A tyrosine sits on one of the target's helices, offering a binder both an aromatic ring to lean against and a hydroxyl for hydrogen bonding. The target is an ArnR1-like winged helix-turn-helix domain-containing protein from Methanosarcinales, and the design facing it is a 65-residue minibinder. All structures and binding outcomes here are computed, with no experiment behind them.

Target sequence: MEEDYDELDDLIMQKPSEGDRVRMEHEMLDKAASHPIRRQIVISIGVFGKAEAGIKAEVETDDNTLKYHMDFLKNANIVVIKEDLFRLTDSGVDMLASIKSHKE

Starting binder: NFLAEIGESLSKEEKEELRKIKNSVNETVRRLFKIANEMGGKIELMEIILILDEISSMLSEMIAQ

Here is the predicted structure of the unmutated complex.
Amino acid sequence: MEEDYDELDDLIMQKPSEGDRVRMEHEMLDKAASHPIRRQIVISIGVFGKAEAGIKAEVETDDNTLKYHMDFLKNANIVVIKEDLFRLTDSGVDMLASIKSHKE
Amino acid sequence: NFLAEIGESLSKEEKEELRKIKNSVNETVRRLFKIANEMGGKIELMEIILILDEISSMLSEMIAQ
């Protein structure tokens, strides 16, 4: 008779559903790919990985801008650092494929 | 475009102030990402991150002029 539902409903709504997770992953990937500097970074890394110095040599921008976008890609789980190389995650490989399929 | 026109009208000093603001926005994004990645059910925080990233890009366009 009382409002017993609210506490359980709050717990359920705090946990991400699989649909919510998939939607956010798509939004994050779309936003990451929307910026030309982030596209250049992902292309530079490629499927084999690249050291930071190599990325810096290929992506023409200032150090602060490069650091921001590199950090964005790491935080969005698009790139990882392994043994001093930047490598693409599975999401990063998907982003690279999307970039190459948009030939304009 | 509108952002480019605004940027063309800005002095060097005004662009430097916008660069400081952009750097502050960028640092805010990094901090929010850290929190969002440590939490489950963080969709609204990610939406805020995406908005701030767009603002950072707009500031960059104005400064580049």

The binder's second and third helices meet that tyrosine, Y68, and a surrounding mix of greasy and charged side chains. Each round makes swaps in the template, the best design so far.

## Round 1: N26Q and D53N

Binder N26, on helix 2, rests against target Y68. D53, on helix 3, forms a salt bridge with target R38, hydrogen-bonds to Y68 and contacts F72. The predicted interaction suffers badly, and no reliable pose emerges. Asparagine keeps aspartate's shape but lacks its charge, so losing the bridge is a plausible cause, though N26Q may contribute.

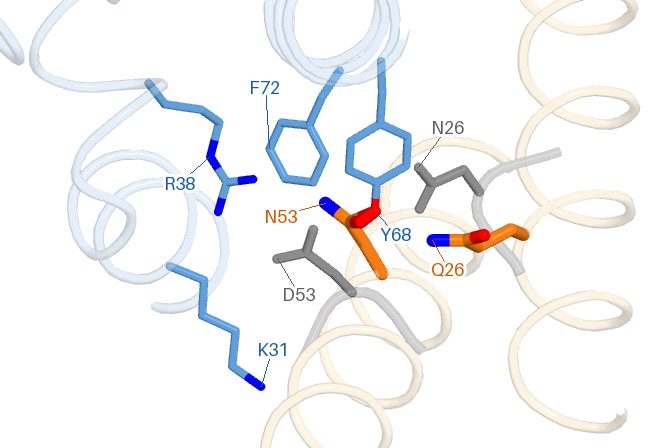
D53N and N26Q with target K31, R38, Y68 and F72, showing old side chains in gray, new ones in orange and target residues in blue. Only one of the repeated predictions is pictured each time, with dashes for its possible hydrogen bonds; only those that persist from model to model count as bonds in the text.

## Round 2: N37A and D53L

Binder N37, on helix 2, hydrogen-bonds to the backbone of target N75, while D53 engages R38 and Y68. The computed call: far worse. The binder finds no convincing placement, perhaps because neither new side chain can make those polar bonds.

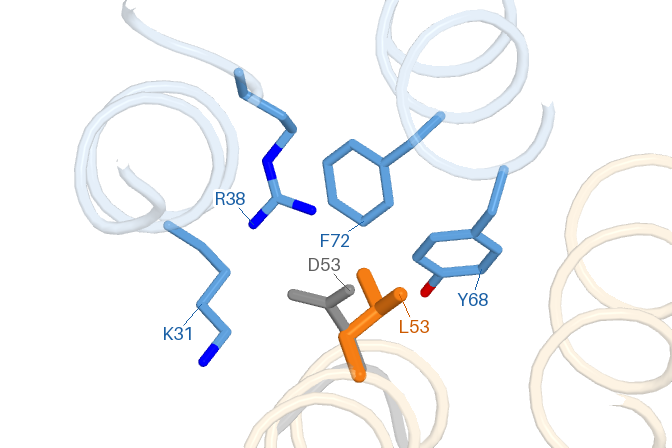
D53L laid onto the earlier design's pose, with target K31, R38, Y68 and F72.

## Round 3: R30N and G41R

Binder R30, on helix 2, bridges to target D71 but sits near the like-charged K67. G41, in a loop, has no steady contact. This variant is predicted to bind more strongly and becomes the template.

N30 only grazes target D71 and N75, and R41 finds no lasting partner. Elsewhere, binder I43 picks up target R21 while E47 leaves M24. Relief from repulsion by K67 may outweigh the lost bridge.

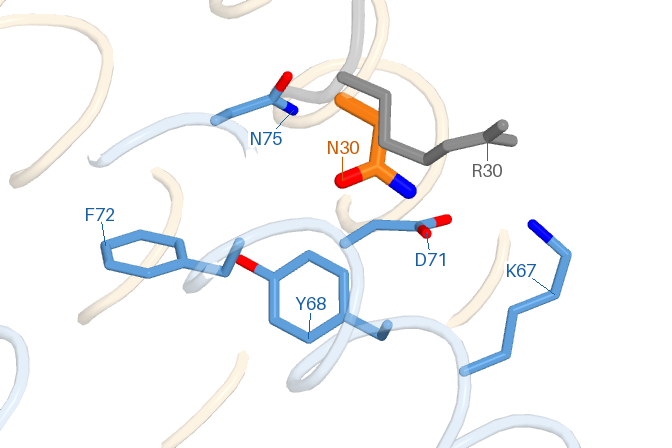
R30N with target K67, Y68, D71, F72 and N75.

## Round 4: F33N and I43V

Binder F33, on helix 2, nestles among target M28, F72, N75 and A76. I43, on helix 3, meets P16, R21 and M24. Predicted engagement fades sharply. V43 keeps its partners, but N33 reaches only N75, which points to the lost hydrophobic contact as the likelier cost.

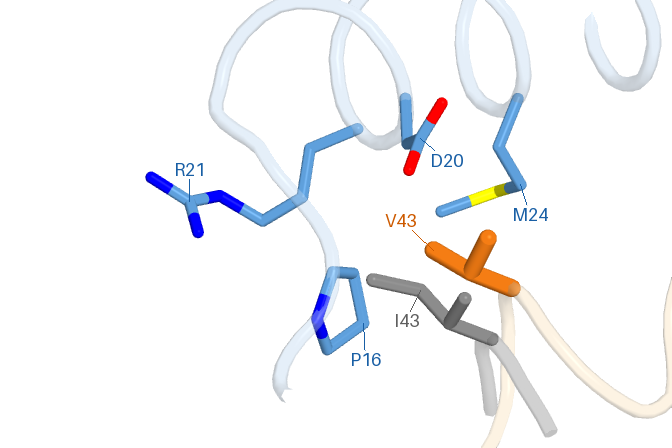
I43V with target P16, D20, R21 and M24.

## Round 5: N30Q and M46F

Binder N30 brushes target D71 and N75, and M46, on helix 3, lies along M24, E27 and M28. The modelled interaction suffers. Q30 gains a hydrogen bond to N75, while F46 keeps the methionines but loses E27. A rigid ring may fit this surface less well than a flexible chain.

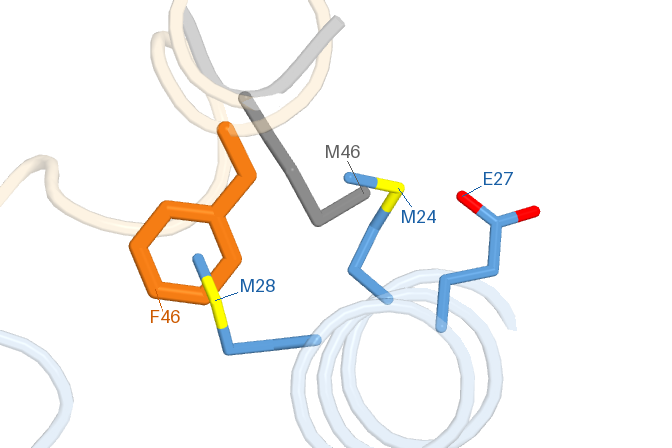
M46F with target M24, E27 and M28.

## Round 6: M46F and D53S

Binder M46 again starts against target M24, E27 and M28, with D53 bridging to R38. The predicted call: far worse, with no dependable pose. F46 still allowed docking in round 5, so suspicion falls on the short, uncharged serine.

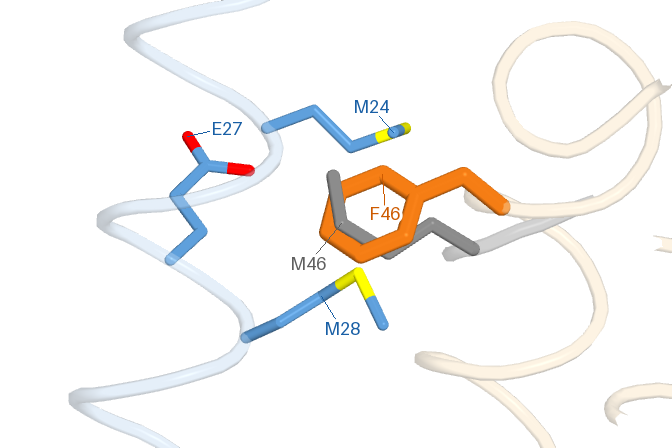
M46F with target M24, E27 and M28.

## Round 7: V29M and E47R

Binder V29, on helix 2, touches target Y68, and E47, on helix 3, sits near the like-charged E27. The variant is expected to be a much weaker binder. Yet M29 reaches both Y68 and F72, and R47 forms a salt bridge with E27. These attractive contacts leave the drop unexplained.

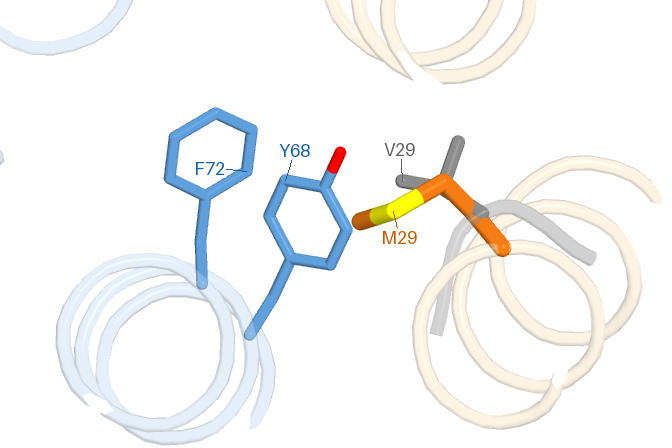
V29M with target Y68 and F72.

## Round 8: N26H and E47Q

Binder N26 leans on target Y68, and E47 faces the negative charge of E27. Predicted engagement remains about steady, so the template stays. H26 keeps the tyrosine contact and Q47 hydrogen-bonds to E27. Both may be tolerated, or their effects may cancel.

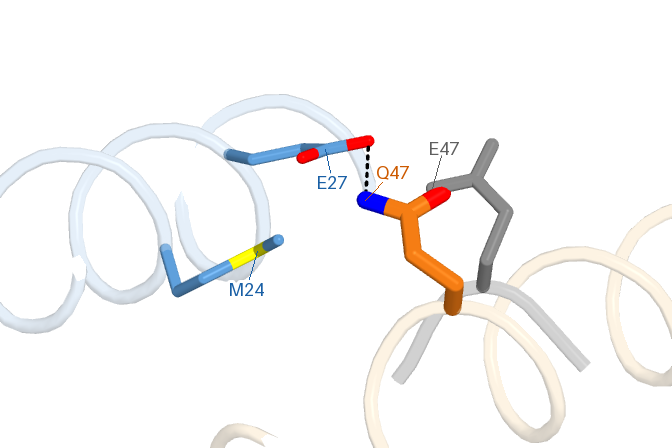
E47Q with target M24 and E27.

## Round 9: F33V and M46N

Binder F33 and M46 both contact target M28, with F33 extending to F72 and M46 to M24. The computed interaction suffers heavily, leaving no trustworthy pose. A small valine and a polar asparagine probably cover too little of this greasy patch.

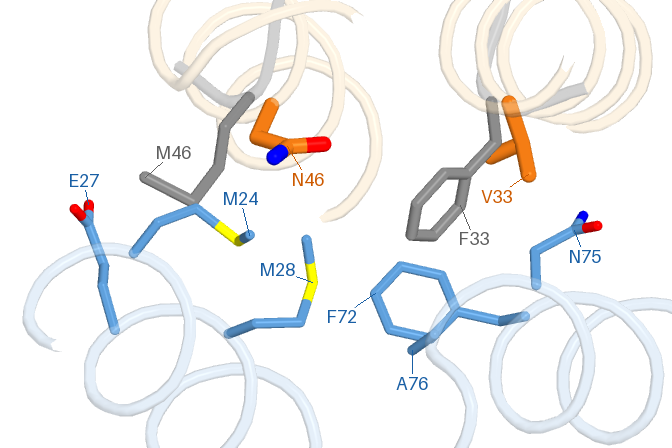
F33V and M46N laid onto the earlier design's pose, with target M24, E27, M28, F72, N75 and A76.

## Round 10: V29I and D53L

Binder V29 and D53 both meet target Y68, and D53 also pairs with R38. The modelled call: far worse, with placement uncertain. V29I adds just one carbon, so the missing carboxylate looks more responsible. Every replacement of D53 has lost the pose, though always alongside another swap.

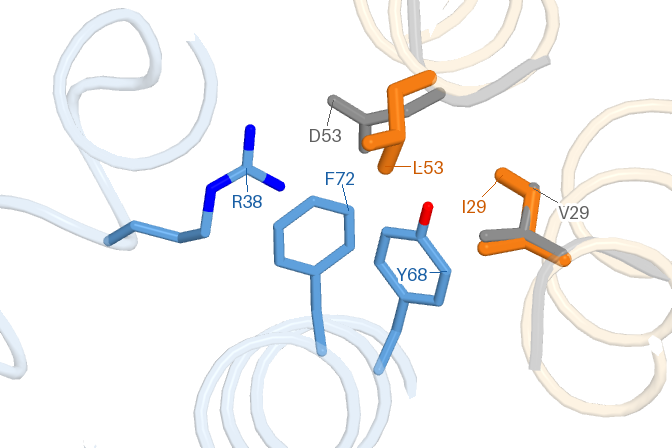
D53L and V29I laid onto the earlier design's pose, with target R38, Y68 and F72.

## Round 11: N1S and E47K

Binder N1, at the chain's tip, has no steady contact, while E47 still sits by target E27. The variant is the stronger binder in the prediction, and both swaps carry forward.

S1 stays out of the interface, and K47 lies against target M24. Binder V29 now reaches F72, while R41 forms a salt bridge with E25 and a hydrogen bond to the N75 backbone. Trading repulsion for hydrophobic contact along lysine's stem may help the binder settle. Charge alone is an incomplete explanation, given arginine's showing in round 7.

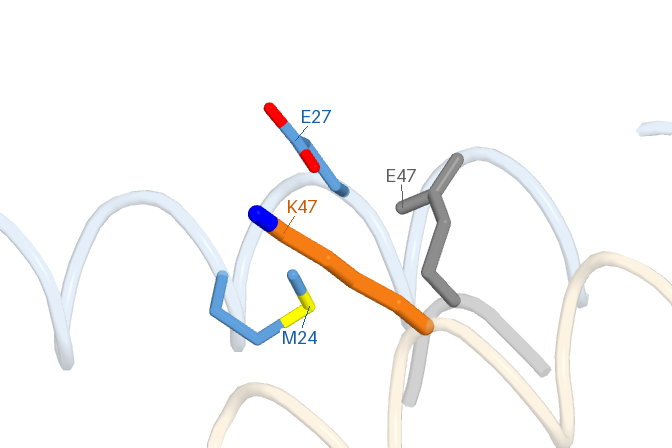
E47K with target M24 and E27.

## Round 12: V29Y and I43Y

Binder V29 now touches target Y68 and F72, and I43 meets P16, D20 and M24. Expected engagement falls away steeply, and no clear pose remains. One or both tyrosines may be too bulky for spaces that suit compact, branched side chains.

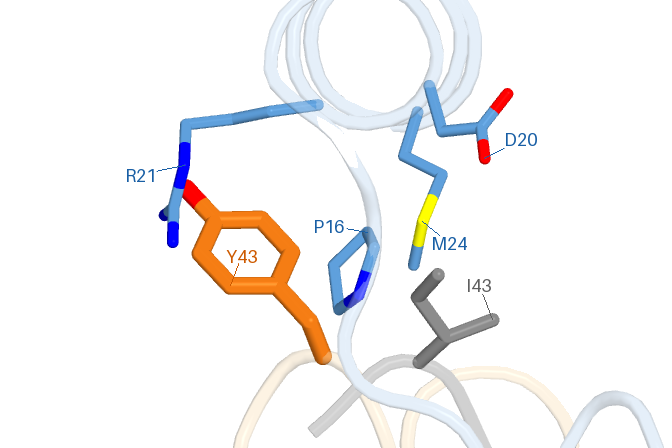
I43Y with target P16, D20, R21 and M24.

## Round 13: N26A and K47E

Binder N26 rests on target Y68, and K47 on M24. The predicted interaction suffers greatly. A26 still touches Y68, but E47 again sits near E27, and the contacts V29 and R41 gained in round 11 vanish. That reversal suggests position 47 influences how the wider interface seats.

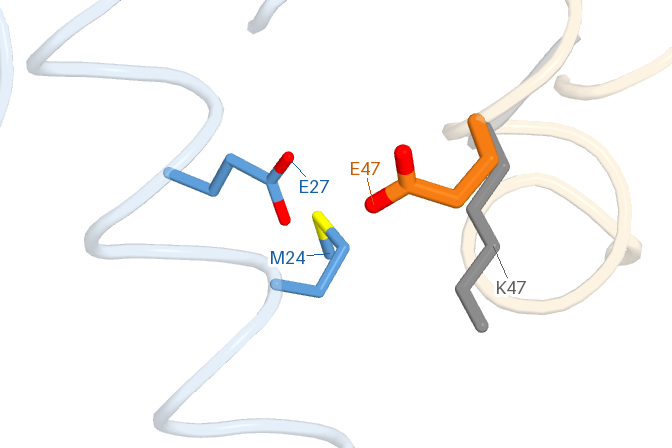
K47E with target M24 and E27.

## Round 14: N26V and F33D

Binder N26 contacts target Y68, while F33 fills the space by M28, F72, N75 and A76. The computed call: far worse, without a credible pose. Burying aspartate's charge among mostly nonpolar neighbors is probably costly, though N26V may share the blame.

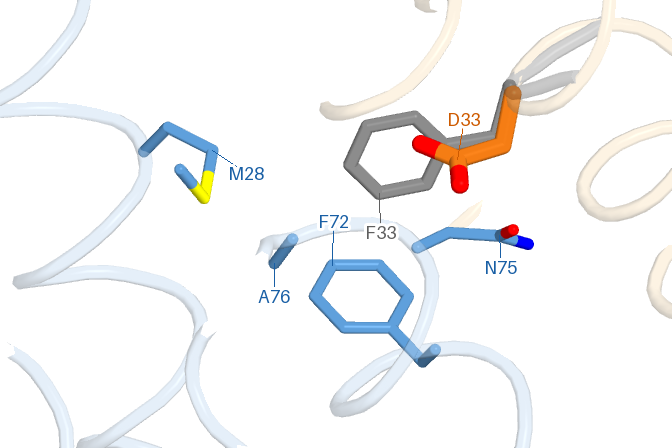
F33D laid onto the earlier design's pose, with target M28, F72, N75 and A76.

## Round 15: N30R and K34Y

Binder N30 now lies against target Y68, and K34, also on helix 2, skims N75. This variant is predicted to be the weaker binder. R30 regains its bridge to D71 and its proximity to K67, while Y34 has no steady partner. The round 11 gains at V29 and R41 disappear, hinting that arginine here disturbs the fit.

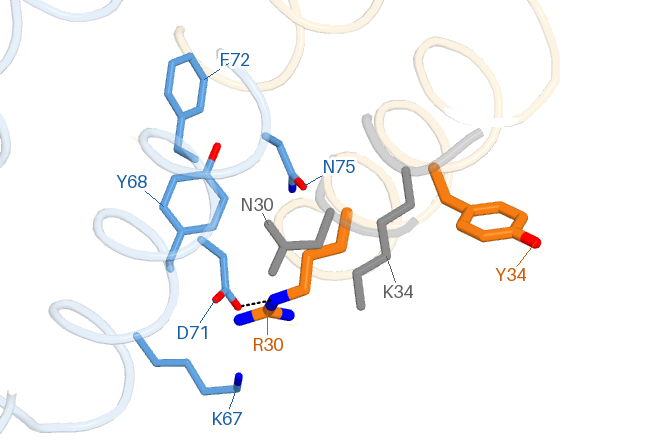
N30R and K34Y with target K67, Y68, D71, F72 and N75.

## Round 16: K34A and K42P

Binder K34 has only slight contact with target N75, and loop residue K42 has no steady partner. Predicted engagement intensifies, and both swaps are kept. A34 still just brushes N75 and P42 stays out of the interface, so contacts do not explain the gain. Alanine may steady the helix, or proline may stiffen the loop beside R41.

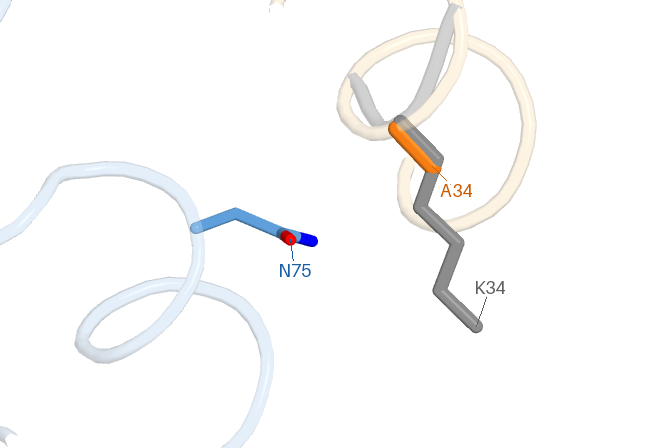
K34A with target N75.

## What the target wants

The best design is the round 16 variant, carrying N1S, R30N, K34A, G41R, K42P and E47K. Its interface is modelled with confidence, and it is predicted to bind far better than the starting design.

Final binder: SFLAEIGESLSKEEKEELRKIKNSVNETVNRLFAIANEMGRPIELMKIILILDEISSMLSEMIAQ

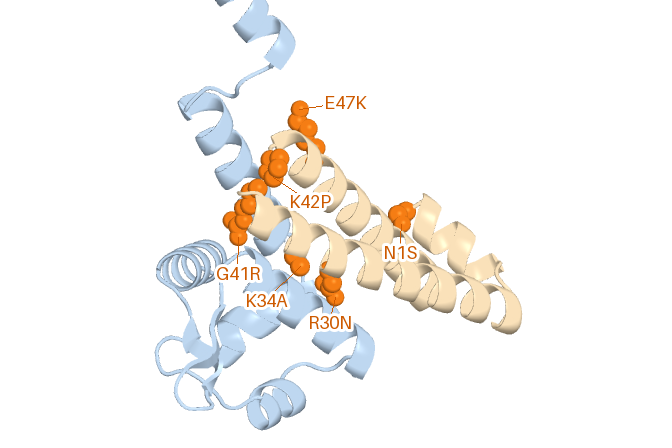
The final complex, with the target in pale blue, the binder in pale orange and side chains that differ from the start as orange spheres.

Because the swaps came in pairs, individual preferences are inferences. The predictions favor aspartate at binder position 53, engaging target R38 and Y68, and phenylalanine at 33, set among M28, F72 and A76. Around them they favor moderately sized hydrophobic side chains: binder V29 against target Y68 and F72, I43 and M46 against M24, and L50 against M28.

Among the polar positions, they favor asparagine at binder position 30, lysine at 47, and arginine at 41, which reaches target E25. Binder N37 keeps its bond to the N75 backbone, and E54 its bridge to K31.

They argue against neutralizing binder D53, shrinking or charging F33, adding bulky rings at 29, 43 or 46, and placing like charges beside target E27 or K67.